Client: The target is sterol carrier protein 2 from the Culex pipiens complex: MSLKSDEVFAKIAKRLENIDPANRQVQQVYKFRITKDGKVVKNWVMDLKAVKLTESDGDAEATLIMDDEIMFAIGTGAMPAKEAMAQDKMEVEGQVELIFLLEPFIASLK

The starting antibody Fv, with heavy (HC) and light (LC) chains each numbered sequentially, is: VH: QVQLVQSGAEVKETGESLNISCKVSGNRFTNYAISWVRQMPGNGLEWMGRILLRDSKTNYRPSFQGHVTISADKSTSTAYLQWRSLKASDTAMYYCARQLASKYKGEYYYRTFLIWGQGTMVTVSS VL: EIVMTQSPLTLPVTPGAPASISCRSSQSLVNSNGFNYLDWYLQKPGQSPQLLIYLASYRFSGVPDRFSGSGSGTDFTLKISRVEAEDVGVYYCMQYLKLNDFGQGTRLEIK

Backbone model:
């Protein structure tokens, strides 16, 4: 299935290929659970410890749950993640504080 | 856009019961808490308690335990603050606030108040 | 219960001048994960409170960068680099490590 958020995850994958291991600011494991019409359509694990992105429903310290269009808006800078949480566009499971560590990483995707 | 809309102002007498409400609109998820905060005339903010909308689990500040009841109707995304018998000292502005919550290792943790209702003024005369 | 103590309780400020508000907690608000569970809220006259700063130092969306939070453990500070007329109101710190407790508030006034 072709999703708008696939473009964002492609950027993430490319960024992780070029990351300097000695200059990592965030070393946490995040899962993105992407929905469409209320149903989960894709899962991504962004493992910033191992510095890799996989399409899988694996383990994570924090899981972000949102519609495809919301993930696209966050990844392109059209919507801040914390605004998405405040406006109930995203649900978080696990250690919610870890989402706030992602802001510099998301900004760097531009 | 998520909004918290509270029921209208109330003028009551001591000994009467009261139920005020806080409806969350524009909401997709129920994995959050609604906290109630009291502000007595000329005074600061005081947290009273909260309810997790998903499972109706409550936490109260001990001083409010037994004096008020916090409940929710998940089907309408509405939280309630209830008194069985009002006291004159219950005269205050009452705010609801949507509180960030998440589940981690089998437990819910509660964080920042992200969005606040407009407030409900309750006046209790003796 | 964690006792939250703010100072000063009233803060008259000339427009354009800096302002600083202190908040102290009776227990440490830092968790094993390194985060300090302390927010700052502003209640403008006649309005509901609004979030300014979360986790001691993170500005909420839409909050001007003249607002900054700092501190750790039991001592926290909210600073406004240049006070504007629209900043008038009562500022509250709030801890959320164990239940929730507000400070008594600091009323910022233009003099």
């Amino acid at each position: 299935m072709s999703l708008k958020s696939d473009e964002v995850f492609a950027k993430i994958a490319k960024r992780l290929e070029n990351i300097d291991p000695a200059n990592r600011q965030v070393q946490q494991v995040y899962k993105f659970r992407i929905t469409k019409d209320g149903k989960v359509v894709k899962n991504w694990v962004m493992d910033l410890k191992a510095v890799k992105l996989t399409e899988s429903d694996g383990d994570a310290e924090a899981t972000l749950i949102m519609d495809d269009e919301i993930m696209f808006a966050i990844g392109t800078g059209a919507m801040p993640a914390k605004e998405a949480m405040a406006q109930d566009k995203m649900e978080v499971e696990g250690q919610v504080e870890l989402i706030f560590l992602l802001e510099p990483f998301i900004a760097s995707l531009k | 856009q998520v909004q918290l809309v509270q029921s209208g102002a109330e003028v009551k007498e001591t000994g009467e019961s009261l139920n005020i409400s806080c409806k969350v609109s524009g909401n997709r998820f129920t994995n959050y808490a609604i906290s109630w905060v009291r502000q007595m005339p000329g005074n600061g903010l005081e947290w009273m308690g909260r309810i997790l909308l998903r499972d109706s689990k409550t936490n109260y500040r001990p001083s409010f335990q037994g004096h008020v009841t916090i409940s929710a109707d998940k089907s309408t995304s509405t939280a309630y603050l209830q008194w069985r018998s009002l006291k004159a000292s219950d005269t205050a502005m009452y705010y609801c606030a949507r509180q960030l919550a998440s589940k981690y290792k089998g437990e819910y943790y509660y964080r920042t108040f992200l969005i606040w209702g407009q407030g409900t003024m309750v006046t209790v005369s003796s | 219960e964690i006792v939250m103590t703010q100072s000063p309780l009233t803060l008259p400020v000339t427009p354009g001048a800096p302002a600083s508000i202190s908040c102290r907690s009776s227990q440490s608000l830092v968790n094993s994960n390194g985060f300090n569970y302390l927010d700052w809220y502003l209640q403008k006259p006649g309005q509901s409170p609004q979030l300014l700063i979360y986790l001691a130092s993170y500005r909420f969306s839409g909050v001007p960068d003249r607002f900054s939070g700092s501190g750790s453990g039991t001592d926290f500070t909210l600073k406004i680099s240049r006070v504007e007329a629209e900043d008038v109101g009562v500022y509250y710190c709030m801890q959320y490590l164990k239940l929730n407790d507000f400070g008594q508030g600091t009323r910022l006034e233009i003099k």

Consultant: All structures and binding effects here are computed predictions, not measurements.

Client: What does HC S102A + HC L114W + LC L97R do? In CDR-H3, S102 hydrogen-bonds to the target's G94 backbone and L114 rests against its A86. LC L97 has no stable contact.

Consultant: Predicted affinity is essentially unchanged, so the parent sequence stays. HC A102 meets target V96, HC W114 covers M85 and A86, and LC R97 finds no partner. Losing the serine's bond, along with HC V2's hold on target Q87 and LC Y54's on K82, may offset the added nonpolar contact.

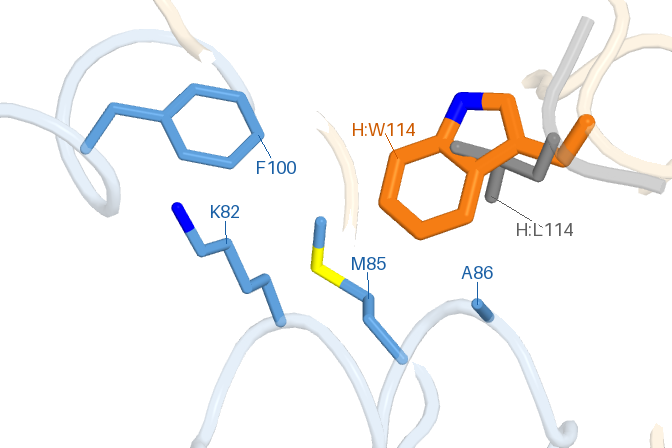
HC L114W near target K82, M85, A86 and F100, with the old side chain gray, the new one orange and target residues blue. Only one of the repeated predictions is pictured each time, with dashes for its possible hydrogen bonds; the text follows the consensus of the predictions, so the two can differ.

Client: How about HC Y104S + LC S61K? HC Y104 lies against target G94 and Q95, hydrogen-bonding to Q95, while LC S61 grazes K82 and E83.

Consultant: Computed binding goes down sharply, and no reliable complex emerges. Serine probably cannot replace the tyrosine's broad ring and long reach, though the lysine could also contribute.

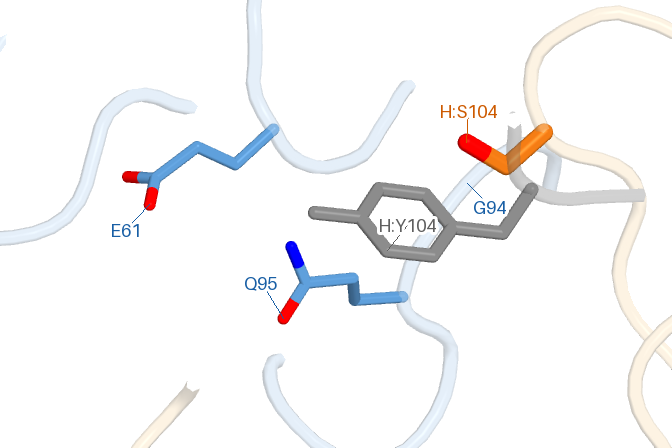
HC Y104S with target E61, G94 and Q95.

Client: And HC R28Y + HC R98I + LC Y37N? HC R28 bonds through its backbone to target D88, HC R98 forms a salt bridge with D88, and LC Y37 hydrogen-bonds to E97.

Consultant: This variant ranks lower, and its position on the target is uncertain. Isoleucine cannot pair with a carboxylate and asparagine is much shorter than tyrosine, so both acidic residues may lose partners.

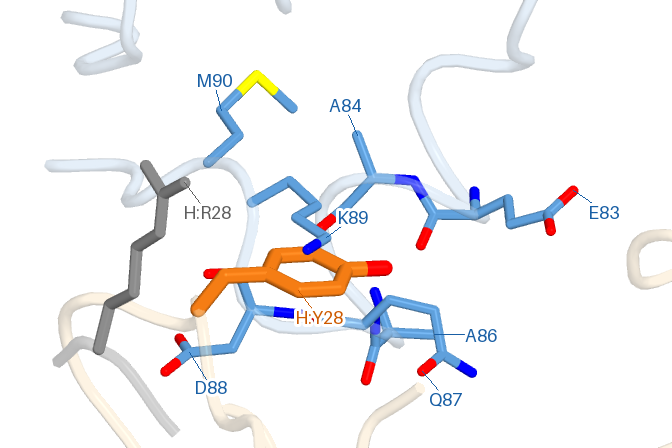
HC R28Y, laid onto the earlier design's pose, near target A86, Q87, D88 and K89.

Client: What about HC R111W + LC N33K + LC Y58F? HC R111 forms a salt bridge with target E97. LC N33 only brushes E97, and LC Y58 brushes F100 and L101.

Consultant: It is predicted to bind more tightly and becomes the parent sequence. HC W111 settles against target V96 and F100, LC F58 also meets F100, and LC K33 pairs with E61. Target E97 loses its bridge but gains a hydrogen bond from LC N31. Better coverage of this hydrophobic helical surface and the new charge pair could both help.

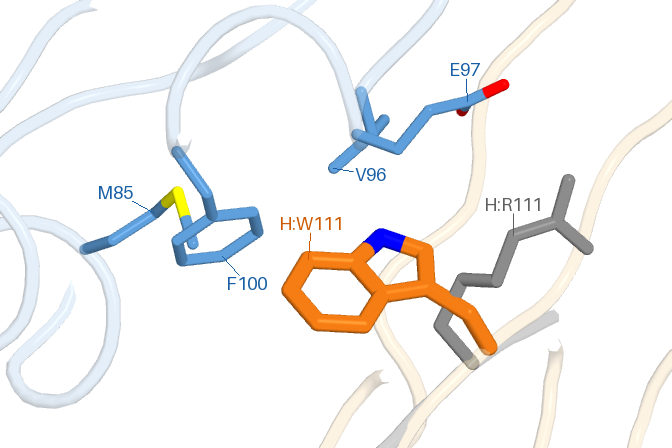
HC R111W with target M85, V96, E97 and F100.

Client: How does HC R28G + HC R54K + LC L55V compare? HC R28 has its backbone bond to target D88, HC R54 is just within reach of E91 here, and LC L55 sits against E97 and F100.

Consultant: Predicted affinity decreases. HC G28 hardly meets target D88, HC K54 has no lasting contact, and LC V55 keeps F100 but loses E97. Glycine may loosen the loop, while the shorter valine likely leaves a gap.

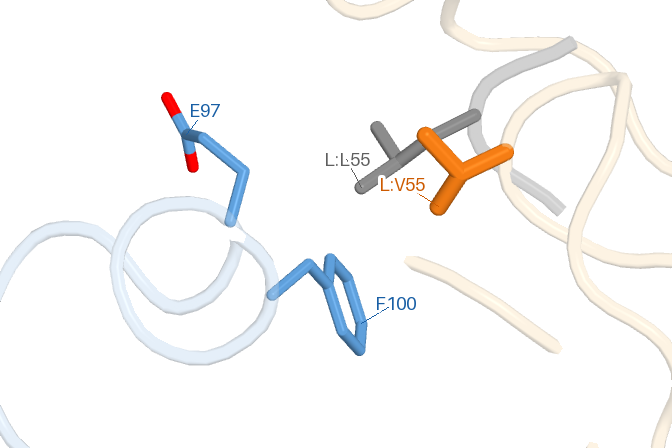
LC L55V beside target E97 and F100.

Client: What happens with HC R28Y + LC L55K + LC S61L? HC R28 bonds to target D88, LC L55 contacts E97 and F100, and LC S61 now hydrogen-bonds to E83.

Consultant: The variant ranks far lower, with no trustworthy placement. Lysine puts a charge against the target's F100 ring, and leucine cannot make the serine's hydrogen bond. Either could matter, as could the tyrosine.

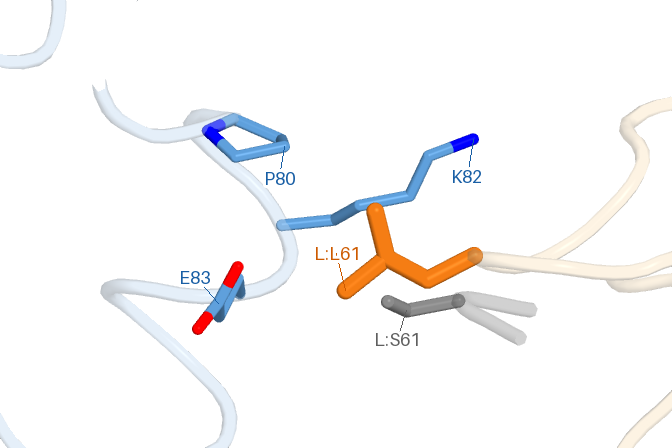
LC S61L near target P80, K82 and E83.

Client: Take HC N27H + HC F29H + LC F60R. HC N27 skims target D88. HC F29 bonds to D88 through its backbone and lies across D88, M90 and E91, while LC F60 touches A86.

Consultant: Computed binding holds about level, and the parent sequence is retained. HC H27 stays marginal, and LC R60 merely grazes target K82. HC H29 loses M90 but still contacts E91 and hydrogen-bonds to D88, so another flat ring seems tolerable. Hydrogen bonds to target Q87 and Q95 also disappear, and the contacts do not explain why these losses cost so little.

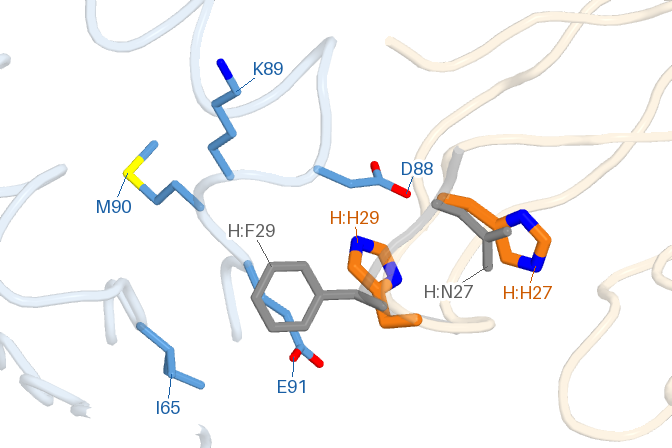
HC F29H and HC N27H with target I65, D88, K89, M90 and E91.

Client: And HC R54H + LC F35K? HC R54 has little contact with target E91, while LC F35 lies over E97, L98 and L101.

Consultant: This pair is predicted to bind far more weakly, and its pose is unresolved. I suspect LC K35 more, since it replaces an aromatic face with a charge beside the target's leucines, but the swaps are not separated.

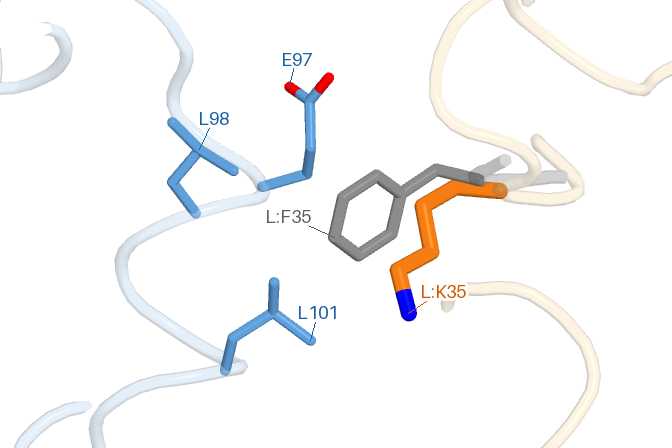
LC F35K with target E97, L98 and L101.

Client: What about just HC S102A + HC L114W on the current parent sequence? HC S102 bonds to the target's G94 backbone and touches V96, and HC L114 meets A86.

Consultant: Predicted affinity increases, and both swaps carry forward. HC W114 spans target M85, A86 and F100, HC A102 meets V92, and HC L100 gains V92 and V96. The indole plausibly fills hydrophobic space that leucine leaves open. The earlier neutral variant included LC L97R and had a different parent sequence, so either difference could explain the contrast.

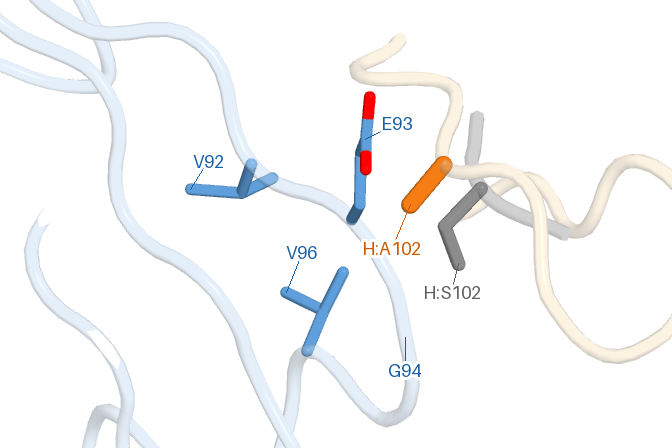
HC S102A near target V92, E93, G94 and V96.

Client: How does HC R28Y + LC L55F + LC F60P fare? HC R28 now bridges to target D67 besides bonding to D88. LC L55 contacts E97 and F100, and LC F60 contacts A86.

Consultant: Computed binding drops steeply, leaving no dependable model of the complex. Tyrosine cannot keep the salt bridge, phenylalanine may crowd the leucine's site, and proline may distort CDR-L2.

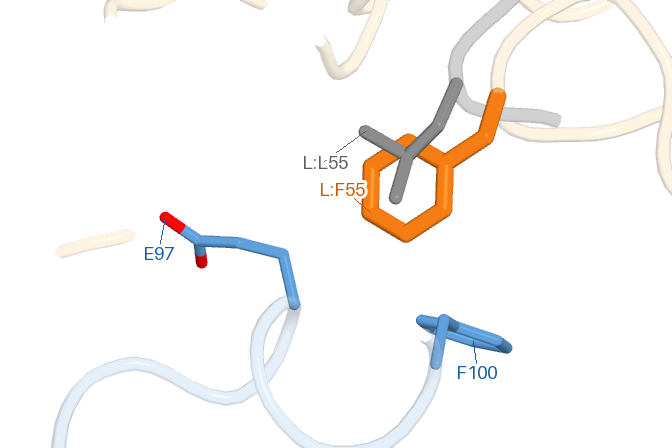
LC L55F beside target E97 and F100.

Client: Consider HC Y104L + LC F35Y + LC R59T. HC Y104 engages target G94 and Q95, LC F35 covers E97 and L101, and LC R59 bonds through its backbone to K82.

Consultant: It ranks much lower, and the binding arrangement is unclear. Like serine earlier, leucine at HC 104 lacks the ring and cannot reproduce the tyrosine's bond to target Q95. The added hydroxyl at LC 35 may also suit the nonpolar surroundings poorly.

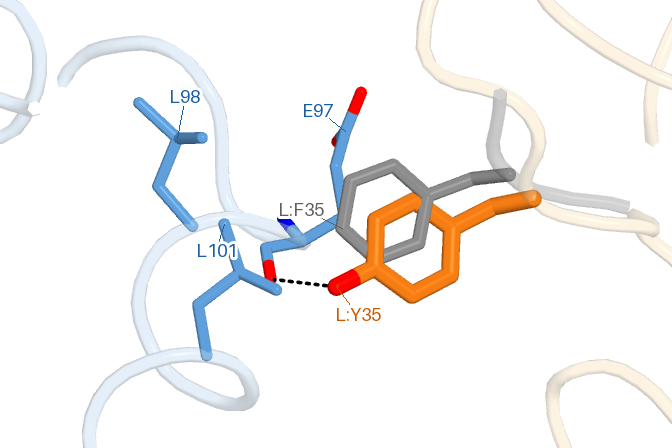
LC F35Y with target E97, L98 and L101.

Client: What about HC T30D + HC Y108W + HC Y109T? None of the old residues has a persistent target contact.

Consultant: The variant is predicted to bind more tightly and takes over as the parent sequence. The new residues make no stable contact either. Elsewhere, LC K33 gains target L98 and HC L100 loses V92. The contacts do not explain the gain, though altered loop shape is a possibility.

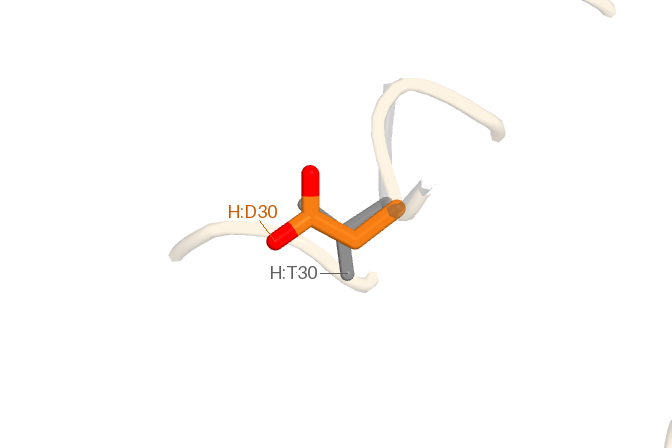
HC T30D, with no target residue close enough to be drawn.

Client: And HC F29K + HC W114V? HC F29 lies across target D88, M90 and E91, and HC W114 across M85, A86 and F100.

Consultant: Predicted affinity decreases greatly. HC K29 forms a salt bridge with target E91 but gives up D88 and M90, while HC V114 loses steady contact altogether. HC R28 also loses its backbone bond to D88. The new charge pair apparently cannot compensate for removing both aromatic side chains.

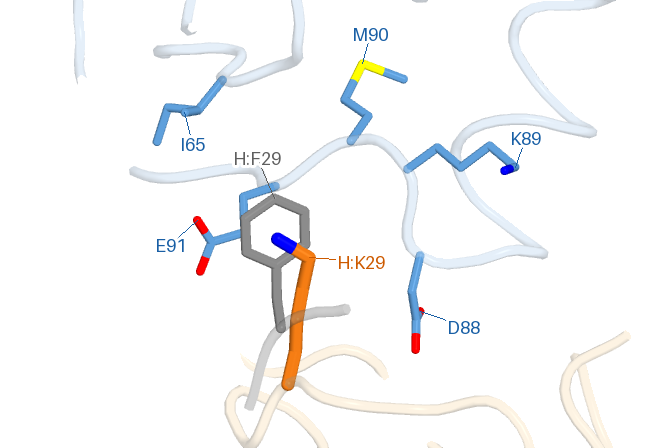
HC F29K with target I65, D88, K89, M90 and E91.

Client: What if HC W111R + HC W114L restores the starting residues? HC W111 currently sits against target V96 and E97, and HC W114 against M85, A86 and F100.

Consultant: Computed binding goes down. HC R111 touches target V96 and regains the E97 salt bridge, but HC L114 reaches only A86. This supports keeping the tryptophans as a pair, without showing what each contributes.

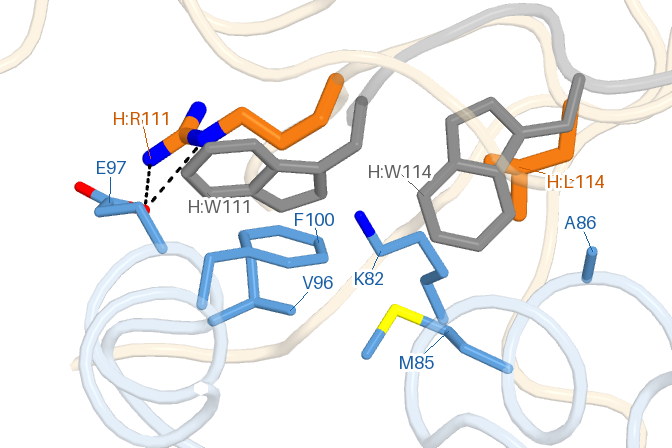
HC W114L and HC W111R near target M85, A86, V96, E97 and F100.

Client: How about HC W111R + HC W114G + LC N33 restored by K33N? The tryptophans hold those same contacts, while LC K33 bonds to target Q28, bridges to E61 and touches L98.

Consultant: This one is predicted to bind much more weakly. HC R111 pairs with target E97 and LC N33 hydrogen-bonds to it, but HC G114 has no stable contact and the lysine's interactions vanish. Extra bonding to E97 seems a poor trade for these losses.

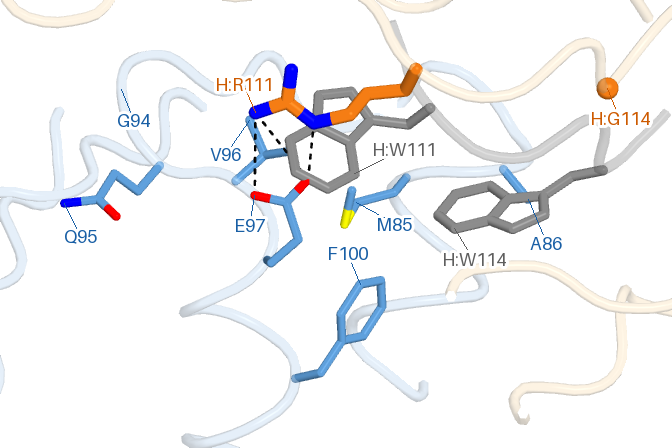
HC W111R and HC W114G near target M85, A86, V96, E97 and F100.

Client: And HC A102S + HC W111R + HC W114Y? HC A102 only skims target V92, E93, G94 and V96, while the tryptophans cover V96, E97, M85, A86 and F100.

Consultant: It ranks far lower. HC S102 recovers its bond to the target's G94 backbone and HC R111 its E97 bridge, yet HC Y114 contacts only A86. Tyrosine appears unable to match tryptophan's coverage, though the other swaps may share responsibility.

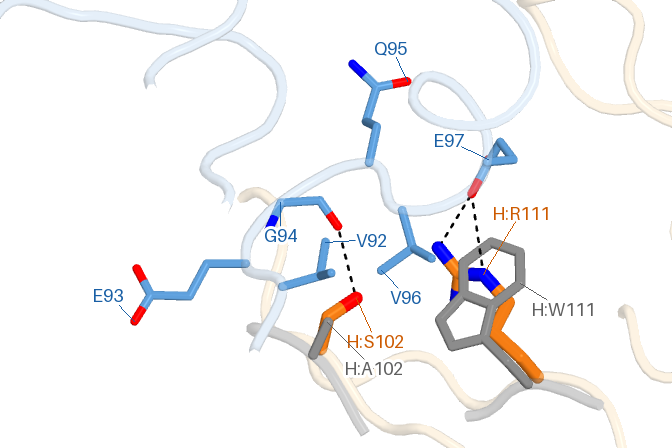
HC A102S and HC W111R near target V92, E93, G94, Q95, V96 and E97.

Client: Which design ranks highest overall?

Consultant: The one carrying HC T30D + S102A + Y108W + Y109T + R111W + L114W and LC N33K + Y58F. It is predicted to bind far more tightly than the start, with moderate confidence in the modelled interface. Its sequence is: VH: QVQLVQSGAEVKETGESLNISCKVSGNRFDNYAISWVRQMPGNGLEWMGRILLRDSKTNYRPSFQGHVTISADKSTSTAYLQWRSLKASDTAMYYCARQLAAKYKGEWTYWTFWIWGQGTMVTVSS VL: EIVMTQSPLTLPVTPGAPASISCRSSQSLVNSKGFNYLDWYLQKPGQSPQLLIYLASFRFSGVPDRFSGSGSGTDFTLKISRVEAEDVGVYYCMQYLKLNDFGQGTRLEIK

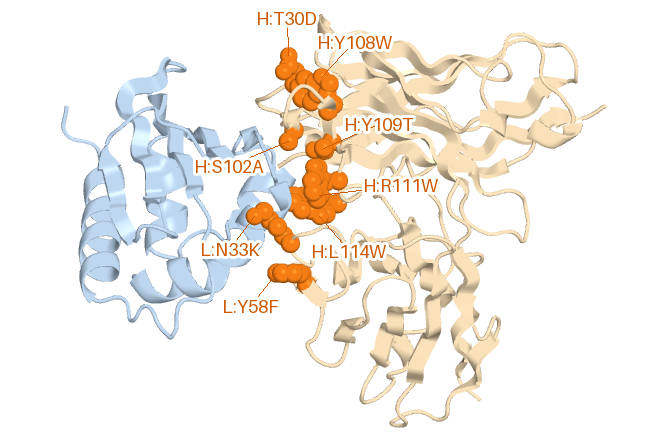
The whole final complex, with the target pale blue, the binder pale orange and side chains that differ from the start as orange spheres.

Client: So what does this target want from a binder?

Consultant: The predictions favor broad nonpolar coverage of its helical surface around M85, A86, V96, F100 and L101. That means tryptophans at HC 111 and 114, phenylalanines at LC 35 and 58, and leucine at LC 55. They also favor polar partners nearby: HC R28 and R98 for target D67 and D88, LC K33 for E61, and LC N31 and Y37 for E97. A flat ring at HC 29 suits the D88 to E91 stretch, and tyrosine at HC 104 suits G94 and Q95.

They disfavor shrinking HC 114, putting lysine at LC 35 or 55, tyrosine at HC 28, and trading aromatic coverage for a salt bridge. Since every variant combines swaps, these preferences are firmer for the combinations than for any single position.